Editing a nanobody against EcaC

The target is EcaC, from Kibdelosporangium sp. MJ126-NF4: MGMAARPIMQQPVDEKDHQRVREIVAEMDAALADLDATRFDARFTADAVFTTPAGQRFVGWEDITAYHQQALAAAPDGYRSHYTIDRLAFPTTDVAVVWVRQQVSLAEGTFSNVGTWVLIKKENTWWIHTIQNTGVK

The starting nanobody, numbered sequentially along its chain: EVQLQASGGGLVQPGGSLRLSCAASGITVSDYLMSWYRQAPGKQREVVATIFFSGDLNYQDSVEGRFTISRDMAKNTVYLQMNSLKPEDTAVYFCNALDVDNGFPRYWGQGTQVTVSS

Here is the predicted structure of the unmutated complex.
């Protein structure tokens, strides 16, 4: 009797699903470039959770988009953001985990955040359920 | 070299229709996330319609039910059918291609003016 081996959860991925998840990240990057909170928040589930790099937690799409509307309206001149996908994995066929790096440029300097995004496919549509961000020192 | 050529704008009365075309070269439209944007004078440029790789569509709330984005693979062209036009639809319309893989660059076409007026 041996211990069960640690499972590898990554599934063979449908390339269409891989593309759809990449499209969501790309669309959110474009939304930030345009300071467009409505577009940025378009793919959150109604019960999504968004945690800022500072640890503020917003629960539910309404609270998330209210926060982003206010934050992007208050963005200083020179604010720039760029996302990089560090890794994209499918632990199941209906769950994607994306590790996203955000580089932010401001007048006072450049900052990085790393995020873990959990997306869930429901009825052949990918939705963002959770984004957890962490500031990088 | 990526080139996007938008056309089909013009002057139309409220309630009328126009079809915009965006002919692409240097890319295949089904390999990019294709969008129509508009910019009214003094306003921020905004996305109005997007067609995804899968063929899924997304619309700004103010145009949903009135505008339809589509693509023709044989002509490598993206369209925006605009029905029930309103004065607030007056803007310069741009097509856009977003590369989802190479750092998310965006390529813009020349704009085409749409004016909705009595």

The site is a largely helical surface, where the target's acidic E23, E27, D29 and D34 lie among arginines and small nonpolar residues, beside a strand carrying H82, Y83 and I85. All structures and outcomes here are computed, and none is measured. Each mutant is built on the best design so far, called the reference, and only a new reference carries its edits forward.

1. L33W enlarges a CDR1 leucine that rests against target E23. Is binding better after this edit, or not? Prediction: Not. It's far worse. No reliable binding pose emerges, perhaps because tryptophan is too bulky here.

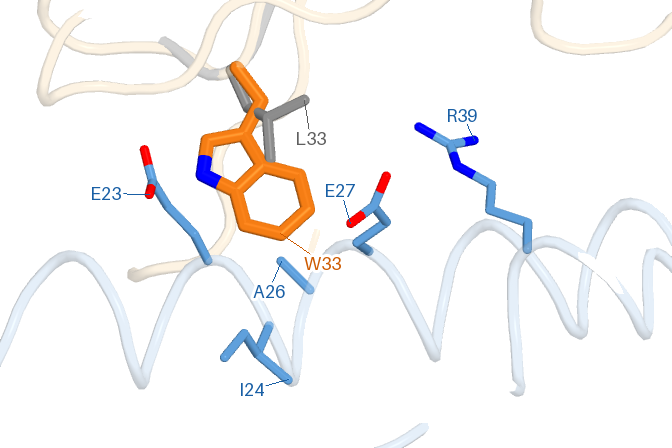
L33W laid onto the earlier pose, with the old side chain gray, the new one orange, and target E23, I24, A26, E27 and R39 blue. Each close-up shows one of several predicted models, with close polar atoms joined by dashes; the text follows the consensus of the predictions, so the two can differ.

2. L33I/S35Y changes that leucine and a CDR1 serine that grazes target R39. Is this mutant better, worse or the same as the reference? Prediction: Better, and it becomes the reference. I33 keeps the contact with target E23, while Y35 lies against target E27 and hydrogen-bonds to it. Binder Y37 trades its hydrogen bond to target R39 for packing against D34, and binder S54 and R106 ease off target R20 and A30. Tyrosine's reach may help, but neither edit is tested alone.

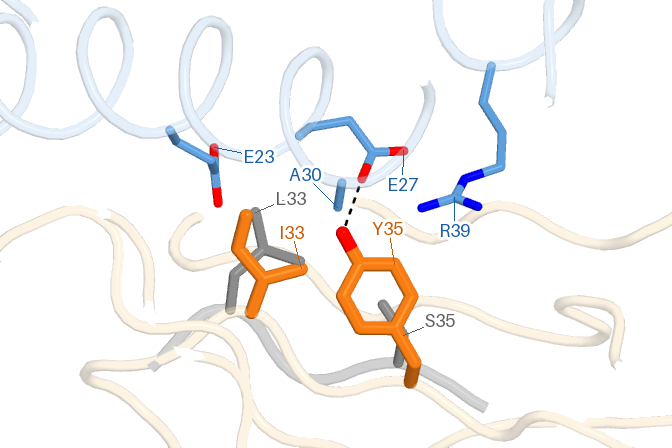
L33I/S35Y with target E23, E27, A30 and R39.

3. F53S/D56R alters CDR2, where F53 touches target Q19 and E23, and D56 has no steady partner. How does it stack up against the reference? Prediction: Far behind, with no dependable pose. Lost packing or the reversed charge could be responsible.

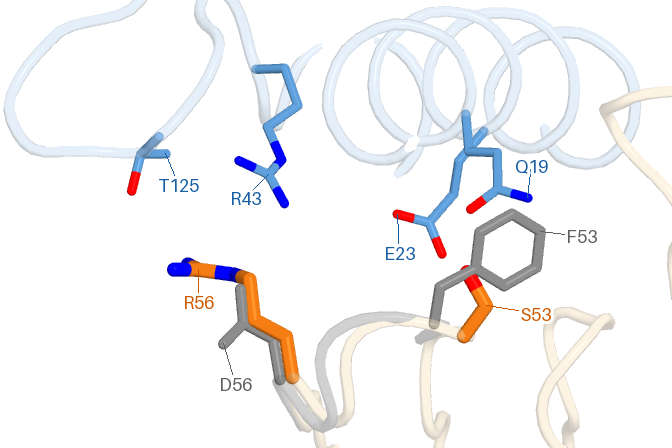
F53S/D56R laid onto the earlier pose, with target Q19, E23, R43 and T125.

4. F104A removes a CDR3 ring nestled among target V25, A26, D29, Y83 and I85. Does binding improve? Prediction: No, it's far worse. The complex has no convincing arrangement, probably because alanine cannot cover this mostly hydrophobic patch between helix and strand.

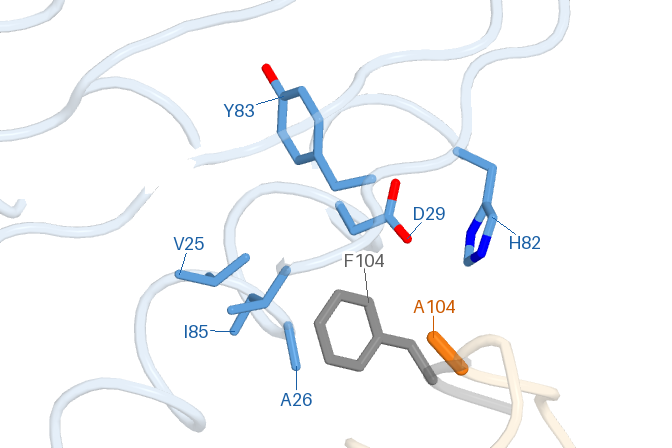
F104A with target V25, A26, D29, H82, Y83 and I85.

5. R106A removes a CDR3 arginine that forms a salt bridge with target D34 but sits near the like-charged target R39. Better, worse or the same? Prediction: Far worse. The nanobody cannot be placed reliably, suggesting that the salt bridge outweighs any repulsion.

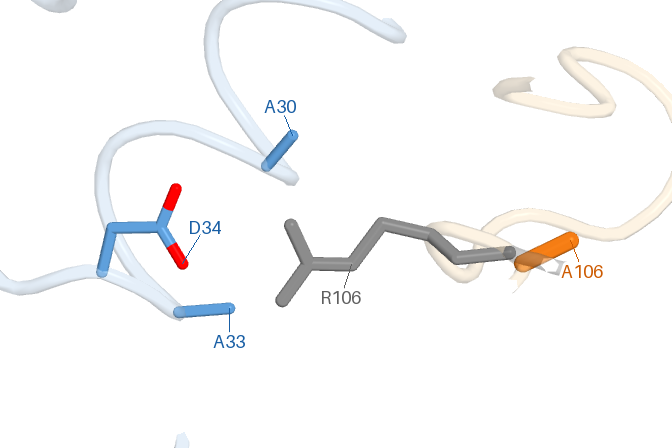
R106A laid onto the earlier pose, with target A30, A33 and D34.

6. Y35W/F53K replaces the tyrosine bonded to target E27 and the phenylalanine against target Q19 and E23. How does it compare with the reference? Prediction: Behind it. W35 meets target A30 instead of E27, while K53 keeps the old contacts. The missing hydrogen bond may matter, though either edit could be at fault.

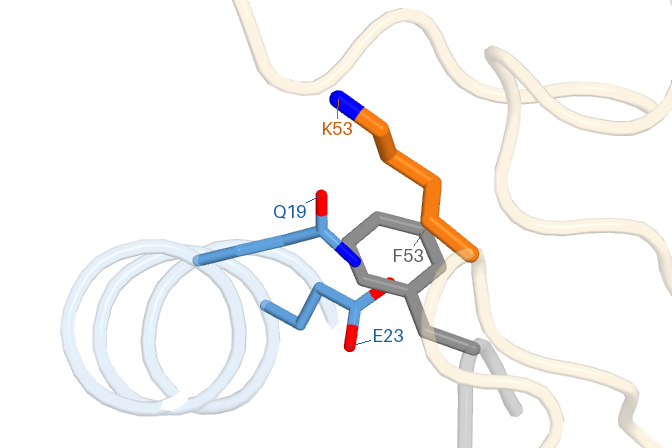
F53K with target Q19 and E23.

7. I33H/Y35T swaps the CDR1 side chains touching target E23 and E27. Is binding better, or not? Prediction: Not. It's worse. The nanobody docks differently, with H33 on target F111 and T35 on target E108. The old pair probably helps hold it on the helix.

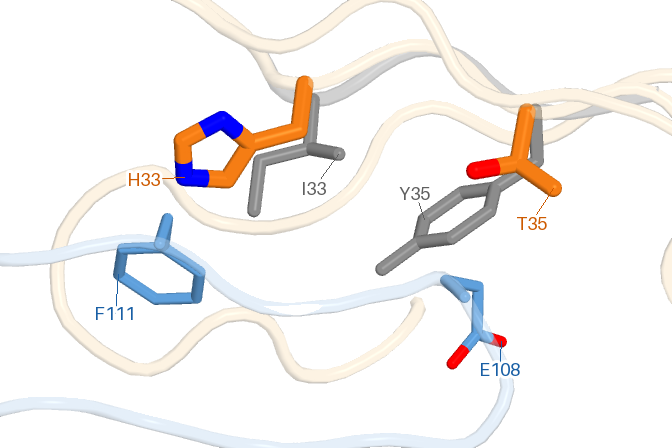
I33H/Y35T with target E108 and F111, the old binder laid onto the new pose.

8. Y35K/G103H replaces the tyrosine at target E27 and a CDR3 glycine that brushes target H82. Is the mutant better, worse or the same? Prediction: Far worse. With no trustworthy pose, contacts cannot explain the loss, although histidine might crowd the loop.

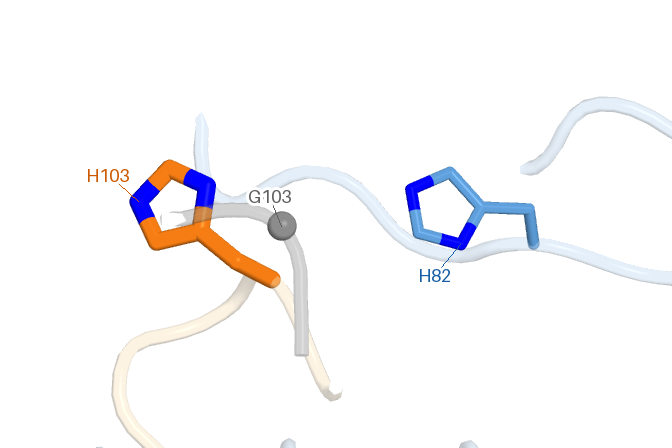
G103H laid onto the earlier pose, with target H82.

9. F53M puts a flexible chain in place of the CDR2 ring against target Q19 and E23. How does it stack up? Prediction: Far ahead, making I33/Y35/M53 the reference. M53 keeps both contacts and the backbone hydrogen bond to E23. Binder R106 regains target A30, while binder Y35 loosens from target E27. These small shifts hardly explain the gain, but methionine may mould better to the helix.

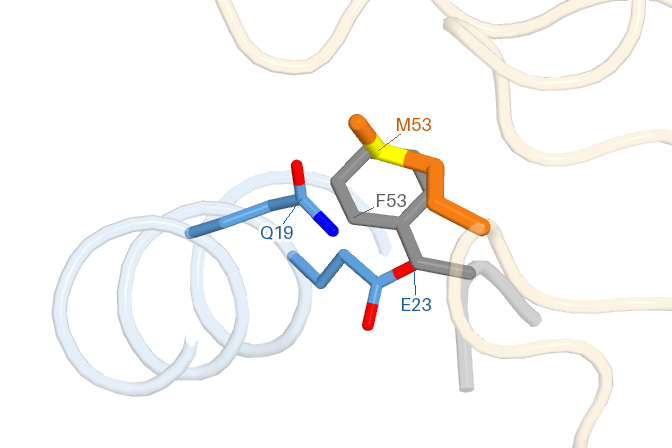
F53M with target Q19 and E23.

10. D56S removes a CDR2 charge that has no lasting contact with the target. Is binding better afterwards? Prediction: No, it's far worse. S56 has no steady partner either, yet the pose shifts, separating binder F52 from target E27 and binder V100 from target R22. Aspartate may act indirectly, through loop shape or overall charge.

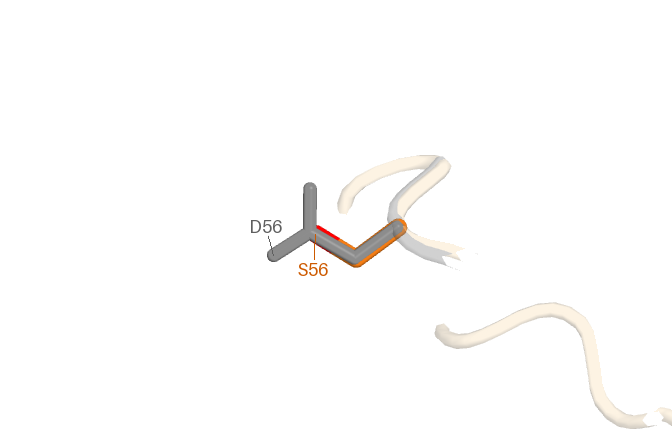
D56S, the old binder laid onto the new pose, with no target residue close enough to draw.

11. M53E puts an acid where methionine lies against target Q19 and E23. Better, worse or the same as the reference? Prediction: Far worse. E53 gains a hydrogen bond to Q19, but the pose shifts and binder R106 leaves target A30. Repulsion from the negative E23 is the likely cost.

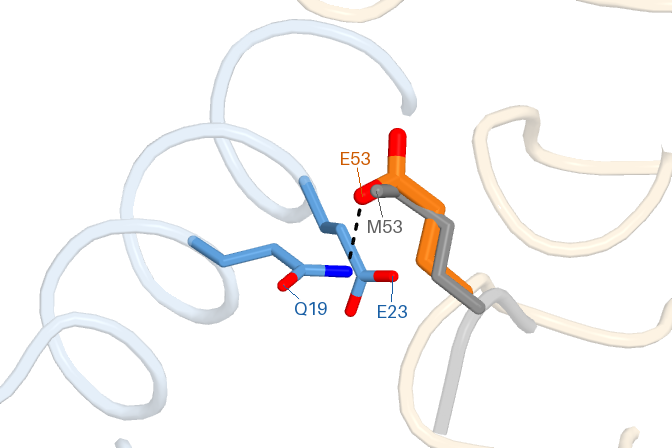
M53E with target Q19 and E23.

12. F104W enlarges the CDR3 ring on target V25, A26, D29, Y83 and I85. Where does it stand against the reference? Prediction: Far behind. W104 touches the same residues, but binder V100 and R106 lose their packing against target R22 and A30. The larger ring may push the rest of the loop out of place.

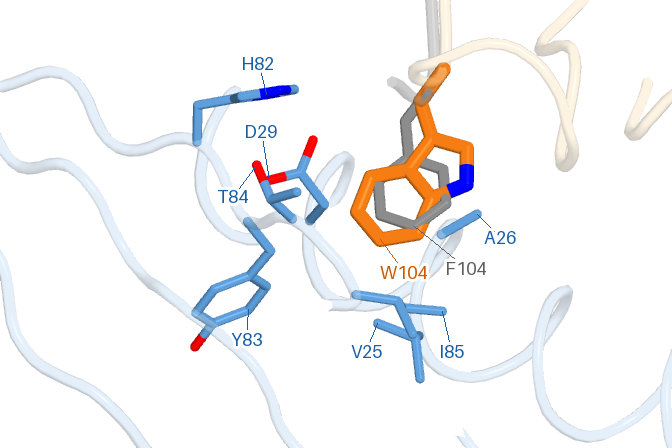
F104W with target V25, A26, D29, H82, Y83, T84 and I85.

13. S54N lengthens a CDR2 serine that skims target Q19, R20 and E23. Does binding improve, or not? Prediction: Not. It's far worse. The nanobody adopts a different pose, with N54 just reaching target K137. The original arrangement may have room only for a small residue.

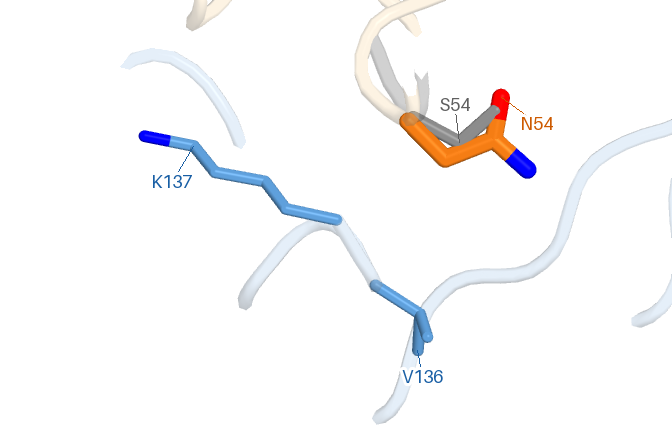
S54N with target V136 and K137, the old binder laid onto the new pose.

14. Y35N/G103Q changes the tyrosine, now only brushing target E27 and R39, and the glycine, whose backbone now hydrogen-bonds to target H82. Better, worse or the same? Prediction: Far worse. Binder N35 and Y37 gain hydrogen bonds to target R39, but Q103 only grazes target H82 and T84. Glycine may permit a backbone shape that glutamine cannot, though the edits are not separated.

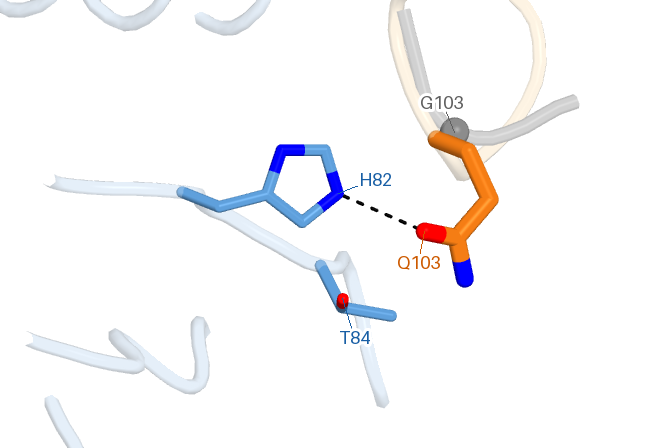
G103Q with target H82 and T84.

15. M53Y returns a ring to the position facing target Q19 and E23. How does it measure up to the reference? Prediction: Far behind. Y53 keeps the contacts and adds a hydrogen bond to the Q19 backbone, while binder Y35 settles against target E27 again. The contacts don't explain the drop, though it fits a preference for a flexible, nonpolar chain.

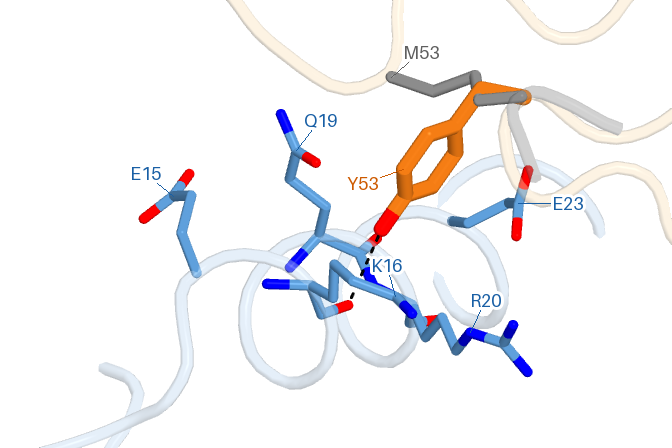
M53Y with target E15, K16, Q19, R20 and E23.

16. Y35F/D56E removes the hydroxyl from the tyrosine near target E27 and R39 and lengthens the unpartnered CDR2 aspartate. Is binding better, or not? Prediction: Not. It's worse. F35 stays in light contact, and E56 forms salt bridges with target R20 and R43. Those look favorable, so the contacts leave the loss unexplained.

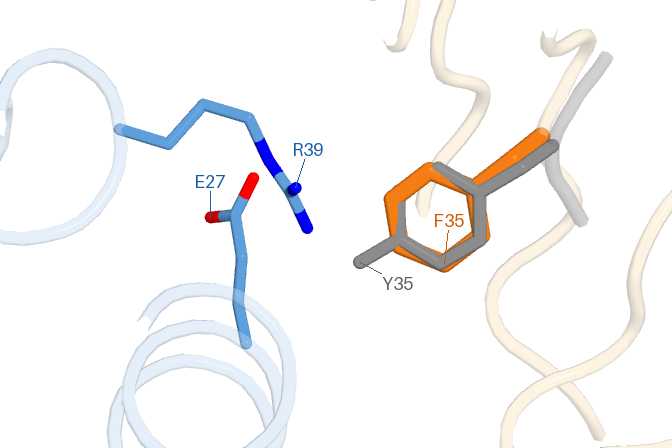
Y35F with target E27 and R39.

The best design is mutant 9, which carries L33I/S35Y/F53M and is predicted to bind far better than the start: EVQLQASGGGLVQPGGSLRLSCAASGITVSDYIMYWYRQAPGKQREVVATIFMSGDLNYQDSVEGRFTISRDMAKNTVYLQMNSLKPEDTAVYFCNALDVDNGFPRYWGQGTQVTVSS

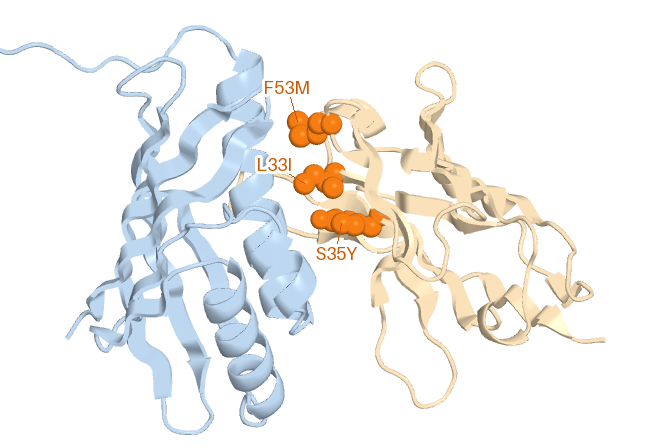
The final complex, with the target pale blue, the binder pale orange and side chains that differ from the start as orange spheres.

The predictions favor a binder that lays nonpolar side chains along the target's helix and pairs with the charges at either end. In CDR3, F104 covers the patch around target V25, Y83 and I85, where both alanine and tryptophan do much worse. R106 pairs with target D34, and the G103 backbone bonds to target H82. Binder Y37, V47, F52, L98 and V100 add packing, and D101 pairs with target R22, though none of these six is varied.

In CDR1, the predictions favor isoleucine at 33 together with tyrosine at 35. In CDR2, they favor flexible, nonpolar methionine at 53, small serine at 54 and aspartate at 56. They argue against tryptophan at 33, an acid or a ring at 53, and assuming that a residue with little target contact is free to change.